Scientist: The target is CsgC, a curli assembly protein from Enterobacteriaceae: MYTMVLLAALSNQIVFDAQQQGSVWTVVPQVLLAQDCECQIQVEAVRKGSSGNSNTRQRSQAHIKGNAPFQVSRLAINVEPGDDLIIKVSVSDGKTVNLTQQWSPPGTL

The starting antibody Fv, numbered sequentially along each chain, is: VH: EVQLVESGGGLVQPGGSLRLSCAASGLTFSDSHERWVRQAPGKGLEWVSLIDIQGLTFYADSVKGRFIISRHNSKNILYLQMNSLRAEDTAVYFCARKLILKKKLVWGQGTAVTVSA VL: DIQLTQSPSFLSASVGDRVTITCRASQGINAWLAWYQQKPGRAPKLLIYAASRLQSGVPSRFSGSGSGTVFTLTISSLQPEDFATYYCQQTLQVTQTFGQGTKLEIK

Predicted complex (target, then binder):
């Protein structure tokens, strides 16, 4: 008697790929969904820095293919000493898909 | 306001395990990086581990492979699972939380770990 | 990892003195440096971040300077509550290593 191996169901998630080169971070938010989605994507960047504060938002629509990573954008961000930065990505279809994830430079104080 | 309270310290034999907890009041993990810093008796501060705002983990070389940082978001608790303990792990362990946009670093009061035969 | 070396390791001074503590990094860290004060049996307290920026609630007699590899913490007029151990920390990399500490004692 052979037991079938069940693969774990993929969960919907947002994962940030981030790389540092000096003071510049390259940040690529990626979305993985279990199903196709006509989704609204919001990217928010909140900065509190020595030169002042900013909060920017970009909204877009995307057809996100299920079971494949979807790159939201590729952000090149200069982070100076003493700056705080959070990038928030939200993905929603107004129904069952509602994801939010945040990123911030992990080495800063 | 925001308070951090460590627990789970104690006396343990070499090769043993302990799990430290850091309970936070008044805030969620969504806007913070969480970390463990230790201090051996009579010695300086040593960075041990960090879990970032999205949940990615980082470790000092001295503990890599033996310690596991984790958190429970809904309970607002940070953990440090310490395995294969050695005498040189003897220290007071502090948790600390960076409230990222508030430019604020909050510390617990520490929990003592003694690794002795 | 980035190593930080403080000098002096031990300093004896009187109330009212001006003291300076130096931190040297093994490689350039721009201004990604913090200074902490720690009293026995207590958690560290952040004094300075970004090499020269005073944390909210910290007395103005504390100041920091430096960039690259050499940094200083200065206390312009020592008060009785300033006798403590002081640590620098690099905050460029996620492995946020500390200096070995400088113990400041009353003369």
């Amino acid at each position: 008697m052979y037991t079938m191996v069940l693969l774990a169901a993929l969960s919907n998630q947002i994962v940030f790929d981030a790389q540092q080169q000096g003071s510049v971070w390259t940040v690529v938010p990626q979305v993985l969904l279990a199903q196709d989605c006509e989704c609204q994507i919001q990217v928010e960047a909140v900065r509190k820095g020595s030169s002042g504060n900013s909060n920017t938002r970009q909204r877009s629509q995307a057809h996100i293919k299920g079971n494949a990573p979807f790159q939201v954008s590729r952000l090149a961000i200069n982070v100076e000493p003493g700056d705080d930065l959070i990038i928030k990505v939200s993905v929603s279809d107004g129904k069952t898909v509602n994801l939010t994830q945040q990123w911030s430079p992990p080495g800063t104080l | 306001e925001v308070q951090l309270v460590e627990s789970g310290g104690g006396l343990v034999q070499p090769g043993g395990s302990l799990r430290l907890s850091c309970a936070a009041s008044g805030l969620t993990f969504s806007d913070s990086h969480e970390r463990w810093v230790r201090q051996a008796p009579g010695k300086g501060l040593e960075w041990v581990s960090l879990i970032d705002i999205q949940g990615l983990t980082f470790y000092a070389d001295s503990v890599k492979g033996r310690f596991i940082i984790s958190r429970h978001n809904s309970k607002n608790i940070l953990y440090l699972q310490m395995n294969s303990l050695r005498a040189e792990d003897t220290a007071v362990y502090f948790c600390a939380r960076k409230l990222i946009l508030k430019k604020k670093l909050v510390w617990g009061q520490g929990t003592a770990v003694t690794v002795s035969a | 990892d980035i190593q930080l070396t403080q000098s002096p390791s031990f300093l004896s001074a009187s109330v009212g003195d001006r003291v300076t503590i130096t931190c040297r990094a093994s490689q350039g860290i721009n201004a990604w440096l913090a200074w902490y004060q720690q009293k026995p049996g207590r958690a560290p307290k952040l004094l300075i971040y970004a090499a020269s920026r005073l944390q909210s609630g910290v007395p103005s007699r504390f100041s920091g300077s430096g960039s690259g590899t050499v940094f200083t913490l200065t206390i312009s007029s020592l008060q009785p509550e300033d006798f403590a151990t002081y640590y620098c920390q690099q905050t460029l990399q996620v492995t946020q290593t500390f200096g070995q500490g400088t113990k400041l004692e009353i003369k």

Colleague: Every structure and effect on binding here is a computational prediction, not a measurement.

Scientist: Is binding impaired by heavy-chain S30N and K98H?

Colleague: No, it's predicted to improve, so this design becomes the parent sequence. Position 30, in CDR-H1, gives up a faint contact with target Q102. In CDR-H3, histidine loses lysine's salt bridge to target D84 and hydrogen bond to L109, but still rests against L109. Heavy-chain R35 now bonds to that residue's backbone, and light-chain Y49 and T91 meet target L109 and T108, respectively. A better seat for the target's tail may explain the gain, though neither mutation is isolated.

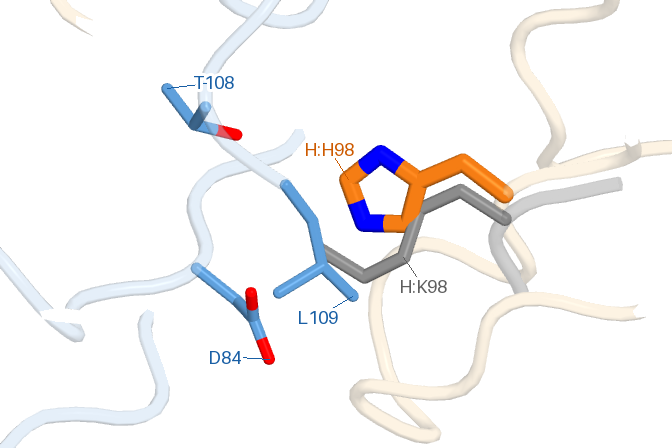
Heavy-chain K98H near target D84, T108 and L109, with the old side chain gray, the new one orange and target residues blue. Throughout, dashed lines are the polar contacts of just the one model drawn; some don't hold up in repeat predictions, and the text doesn't count them.

Scientist: I only have budget for designs that improve binding. Does heavy-chain H98R with light-chain R53K qualify?

Colleague: It doesn't; predicted binding goes down. Arginine restores the salt bridge to target D84, while K53, in CDR-L2, settles against target G82. However, heavy-chain R35 and light-chain Q96 lose their hydrogen bonds to the target's L109 backbone. A long, positive side chain at 98 may cost more at the tail than its salt bridge repays.

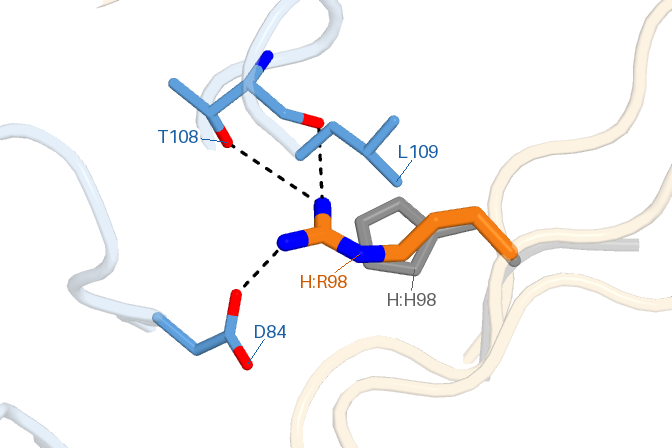
Heavy-chain H98R with target D84, T108 and L109.

Scientist: Does a design with heavy-chain N30D and light-chain N30S hold the target more tightly?

Colleague: Seemingly not; its modelled grip stays similar, and the parent sequence stands. Heavy-chain D30 adds a backbone hydrogen bond to target Q102. In CDR-L1, asparagine only grazes target S23 and P81, and serine grazes just P81. Both positions look peripheral.

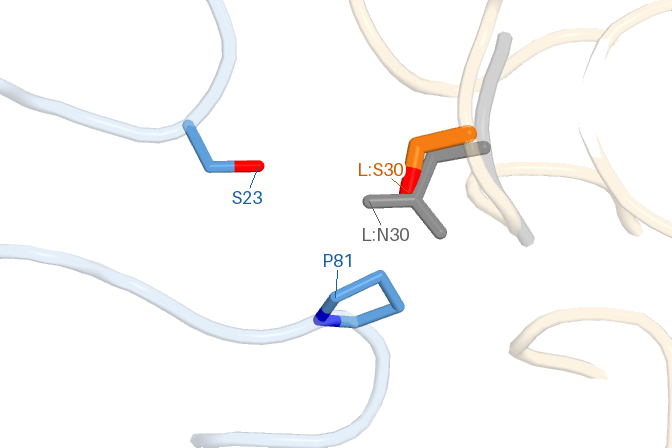
Light-chain N30S with target S23 and P81.

Scientist: How should heavy-chain I100V with light-chain A50W rank against the parent sequence?

Colleague: Far below it in predicted binding. Valine in CDR-H3 still touches target I86 and S104, and tryptophan in CDR-L2 touches P81 as alanine does. Light-chain L46 and T91 lose contact with the target's tail. The contacts don't readily explain so large a drop; valine may underfill its site, or tryptophan may crowd the P81 loop.

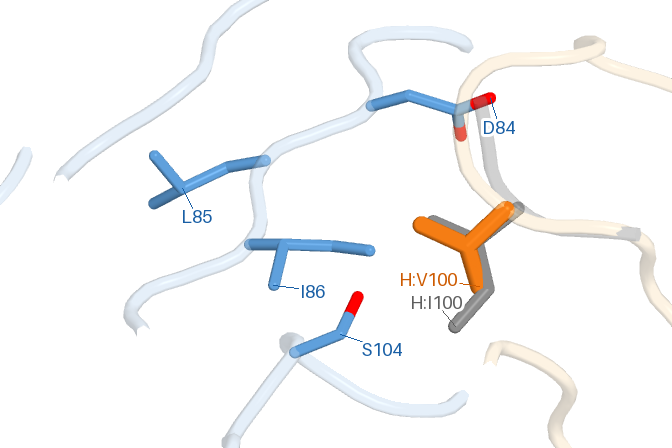
Heavy-chain I100V with target D84, L85, I86 and S104.

Scientist: Do heavy-chain I100Y and L105M improve binding, or are they a liability?

Colleague: They're a large predicted liability. Tyrosine extends its contacts to target D84 and L85, bonding to the L85 backbone, and methionine, also in CDR-H3, meets target L109 more fully. But heavy-chain H33 loses its hold on target P105 and P106, shifting toward T108. The larger ring may be displacing that proline-rich stretch.

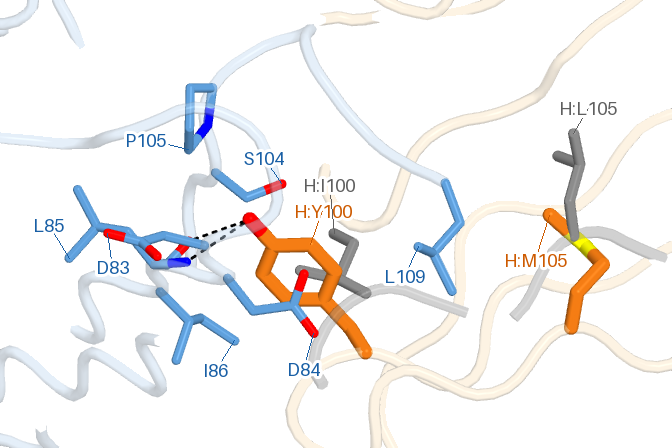
Heavy-chain I100Y and L105M with target D83 to I86, S104, P105 and L109.

Scientist: Is binding impaired by heavy-chain I53H and light-chain A31Y?

Colleague: Yes, severely, according to the prediction. In CDR-H2, histidine keeps isoleucine's contacts with target Q102, W103 and S104 and adds a bond to the S104 backbone. In CDR-L1, tyrosine only skims target P81, where alanine sits snugly. Heavy-chain D31 and Q54 also lose target I86 and Q101, respectively. Either larger side chain could be disturbing a close fit.

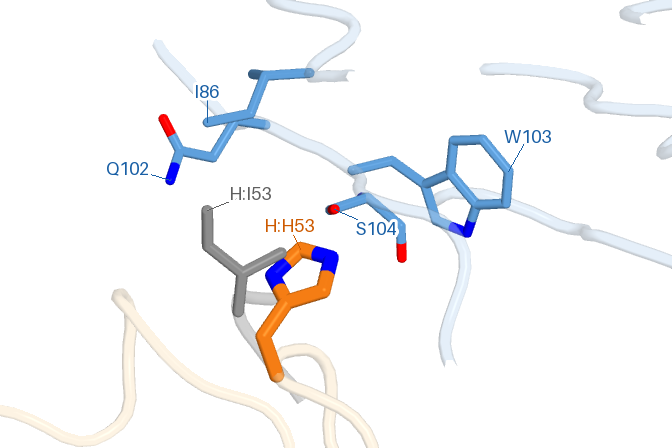
Heavy-chain I53H with target I86, Q102, W103 and S104.

Scientist: Does heavy-chain I53T with light-chain Q96F earn a place in my budget for better binders?

Colleague: It doesn't; computed binding falls sharply. Threonine bonds to the target's S104 backbone but gives up packing against W103 and S104. Phenylalanine in CDR-L3 touches target P106 and G107, yet cannot make glutamine's hydrogen bonds to the G107 and L109 backbone. Plausibly the pair puts polarity where nonpolar packing is needed and removes it where backbone needs a partner.

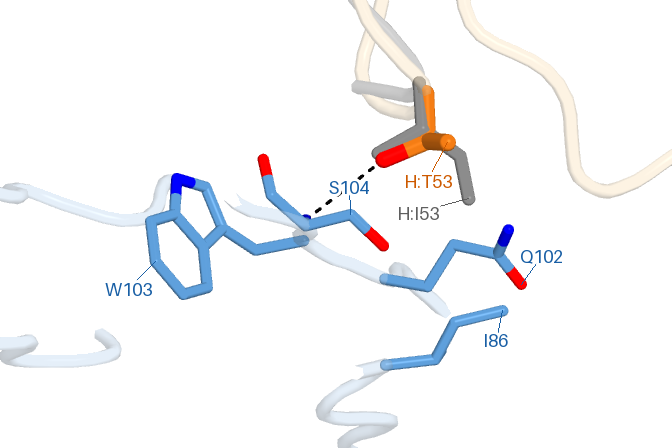
Heavy-chain I53T with target I86, Q102, W103 and S104.

Scientist: Do heavy-chain D31E and light-chain Q93Y give a tighter hold?

Colleague: Seemingly yes; predicted binding improves, making this the new parent sequence. In CDR-H1, the longer glutamate stays against target I86 and trades a hydrogen bond to Q102 for a salt bridge with K88. In CDR-L3, tyrosine lies against target Q20, where glutamine has no stable contact. Light-chain T91 gains a backbone bond with target T108, though light-chain Q96 releases G107. Either mutation, or both, could supply the gain.

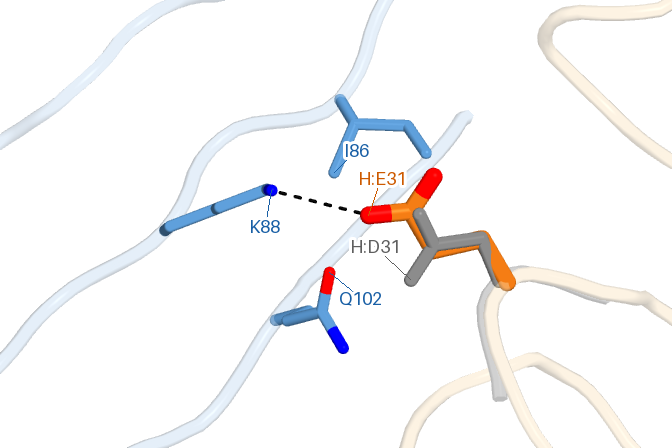
Heavy-chain D31E with target I86, K88 and Q102.

Scientist: Where does heavy-chain F58Y with light-chain W32Y rank?

Colleague: Level with the parent sequence in predicted binding, so neither is kept. Either ring at 58, in CDR-H2, covers target P106. In CDR-L1, tryptophan bonds to target S23 and spans V79 to P81 and T108. Tyrosine loses T108 but still meets S23, E80 and P81, and bonds to the V79 backbone, apparently a fair exchange.

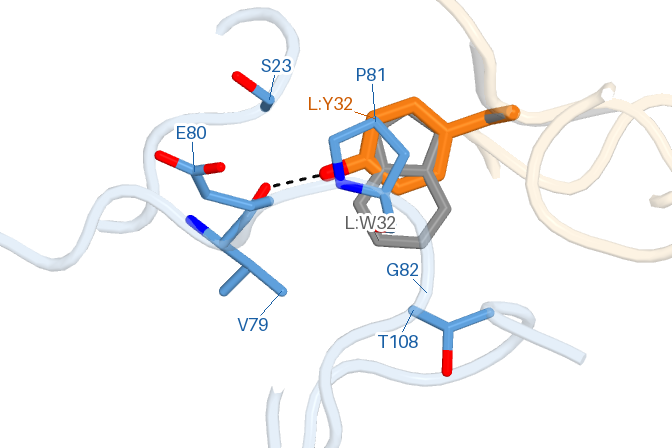
Light-chain W32Y with target S23, V79 to G82 and T108.

Scientist: Is light-chain W32Y with light-chain R53K an improvement or a liability?

Colleague: Neither; it's predicted to be neutral and isn't adopted. Tyrosine again covers target S23 and P81 and bonds to the V79 backbone. Lysine preserves arginine's positive charge and its hydrogen bond to target S50, so little changes there.

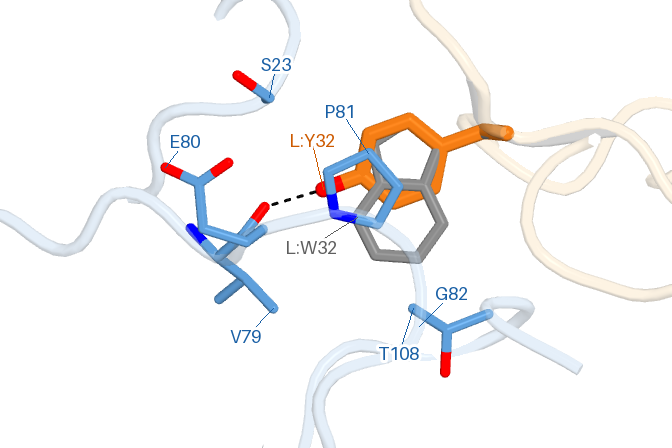
Light-chain W32Y beside target S23, V79 to G82 and T108.

Scientist: Is binding impaired by heavy-chain I100F and light-chain R53W?

Colleague: Yes, the modelled loss is large. Phenylalanine adds target D84 and S104 to isoleucine's contact with I86, but heavy-chain K103 loses its salt bridge to D84. Tryptophan touches target S50 without arginine's hydrogen bond. Extra contacts at 100 may come at the cost of CDR-H3's arrangement, although tryptophan could share the blame.

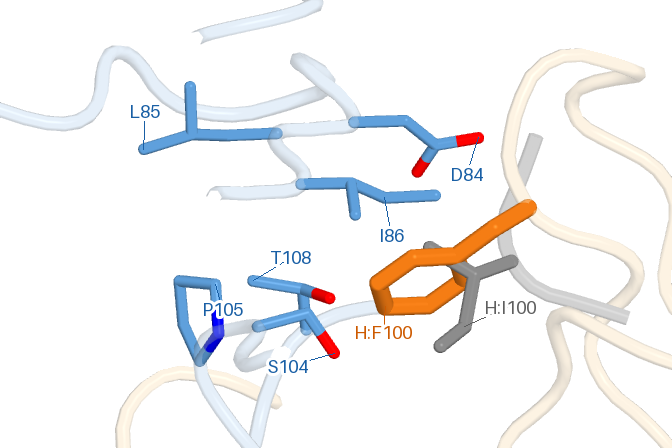
Heavy-chain I100F with target D84 to I86, S104, P105 and T108.

Scientist: My budget still covers only improvements. Does heavy-chain L105I with light-chain R53K qualify?

Colleague: It doesn't; predicted binding is flat. Leucine and isoleucine both merely brush target L109. Lysine exchanges the hydrogen bond to target S50 for contact with G82, suggesting that bond is dispensable.

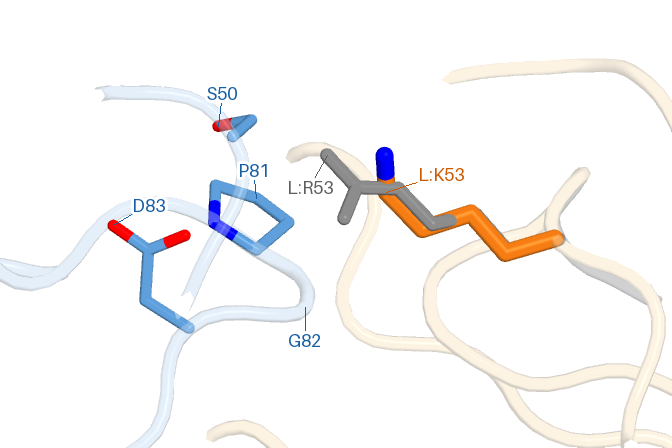
Light-chain R53K with target S50, P81, G82 and D83.

Scientist: Does a design with light-chain W32F and R53K grip more tightly?

Colleague: Seemingly not; the computed grip is similar, so the parent sequence stays. Phenylalanine loses target T108 and the hydrogen bond to S23, but still covers S23 and V79 to P81. Lysine only grazes target S50 and P81. The aromatic face at 32 seems to matter more than its hydrogen bonding.

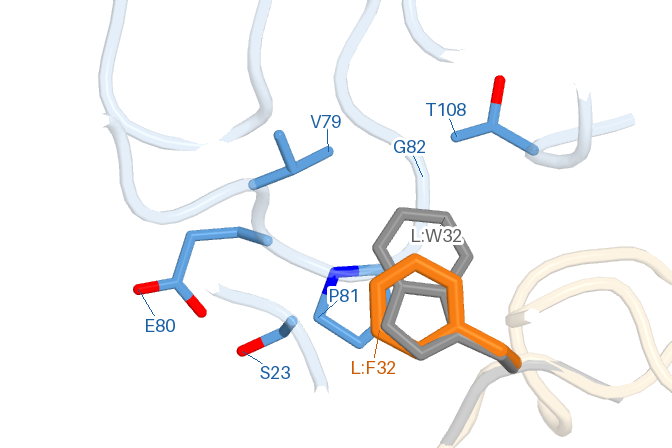
Light-chain W32F with target S23, V79 to G82 and T108.

Scientist: How should heavy-chain I53V with light-chain Q96E be ranked?

Colleague: Below the parent sequence in predicted binding. Valine keeps target Q102 to S104 but no longer reaches I86. Glutamate touches target G107 and loses the bond to the L109 backbone, as does heavy-chain R35. L109 ends the modelled chain, so an acid nearby may be repelled by its terminal carboxylate, though the shorter valine could also contribute.

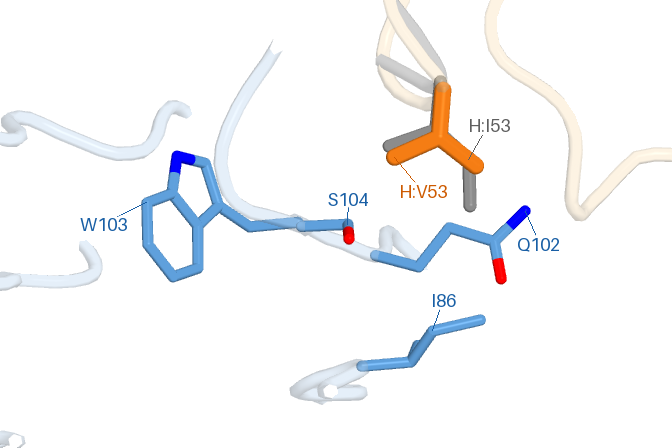
Heavy-chain I53V with target I86, Q102, W103 and S104.

Scientist: Are heavy-chain R35A and K104R a help or a liability?

Colleague: A liability, as predicted binding drops. Alanine cannot make the bond from CDR-H1 to the target's L109 backbone, and light-chain Q96 loses its bond there too. Position 104, in CDR-H3, goes from marginal contact with L109 to nothing stable. Losing R35 seems the likelier cause, since it helps anchor the tail.

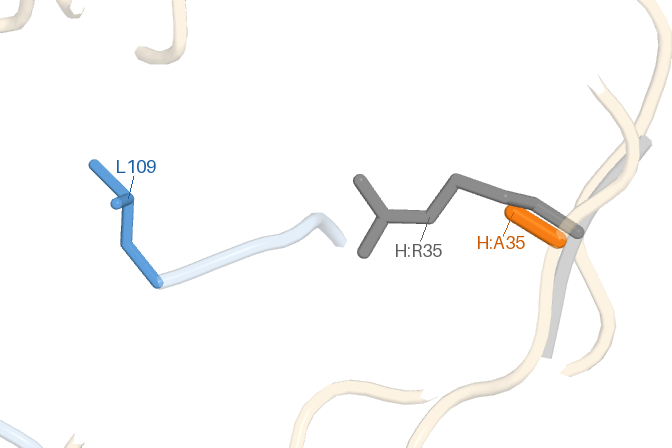
Heavy-chain R35A with target L109.

Scientist: Is binding impaired by heavy-chain I100N and light-chain L92Q?

Colleague: Yes, greatly, in the prediction. Asparagine still touches target I86 and adds hydrogen bonds to S104 and the L85 backbone. Yet heavy-chain E31 and K103 lose their salt bridges to target K88 and D84. In CDR-L3, glutamine loses the backbone bond that leucine makes to target Q20. New polar bonds may be poor compensation for a nonpolar fit against I86, though the two mutations can't be separated.

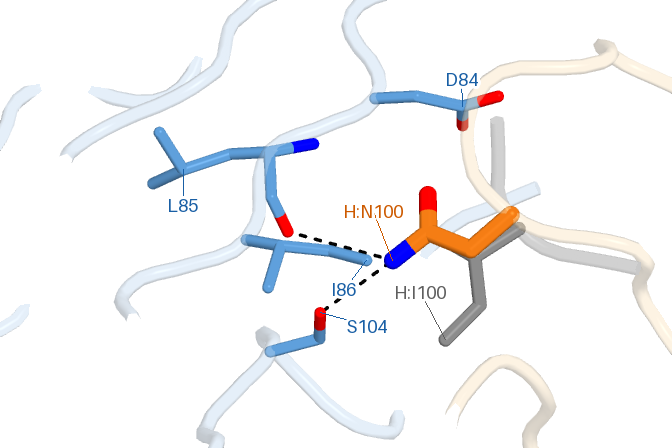
Heavy-chain I100N with target D84, L85, I86 and S104.

Scientist: Which design comes out best overall?

Colleague: The one carrying heavy-chain S30N, D31E and K98H with light-chain Q93Y. It is predicted to bind far better than the start, with a confidently modelled interface: VH: EVQLVESGGGLVQPGGSLRLSCAASGLTFNESHERWVRQAPGKGLEWVSLIDIQGLTFYADSVKGRFIISRHNSKNILYLQMNSLRAEDTAVYFCARHLILKKKLVWGQGTAVTVSA VL: DIQLTQSPSFLSASVGDRVTITCRASQGINAWLAWYQQKPGRAPKLLIYAASRLQSGVPSRFSGSGSGTVFTLTISSLQPEDFATYYCQQTLYVTQTFGQGTKLEIK

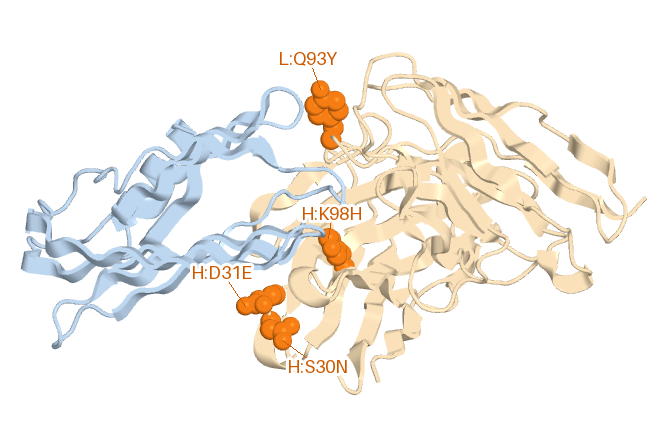
The final complex, with the target pale blue, the binder pale orange and side chains that differ from the start as orange spheres.

Scientist: What does this target want from a binder?

Colleague: The predictions favor a well-seated target tail, P105 to L109. Heavy-chain H33 and an aromatic at 58 cover its prolines, heavy-chain R35 and light-chain Q96 bond to its end, and histidine at heavy-chain 98 appears to suit it better than lysine or arginine.

Around target I86, they favor nonpolar side chains, with isoleucine at heavy-chain 53 and 100 and leucine at 101, flanked by salt bridges from heavy-chain E31 to target K88 and heavy-chain K103 to target D84. On the light chain, they favor an aromatic at 32 and alanines at 31 and 50 against target P81, tyrosine at 93 against target Q20, and arginine or lysine at 53.

They discourage replacing either isoleucine, adding bulk at those alanines or removing the tail's hydrogen-bond partners, even when new contacts appear. Since mutations come in pairs, these preferences for individual positions remain inferences.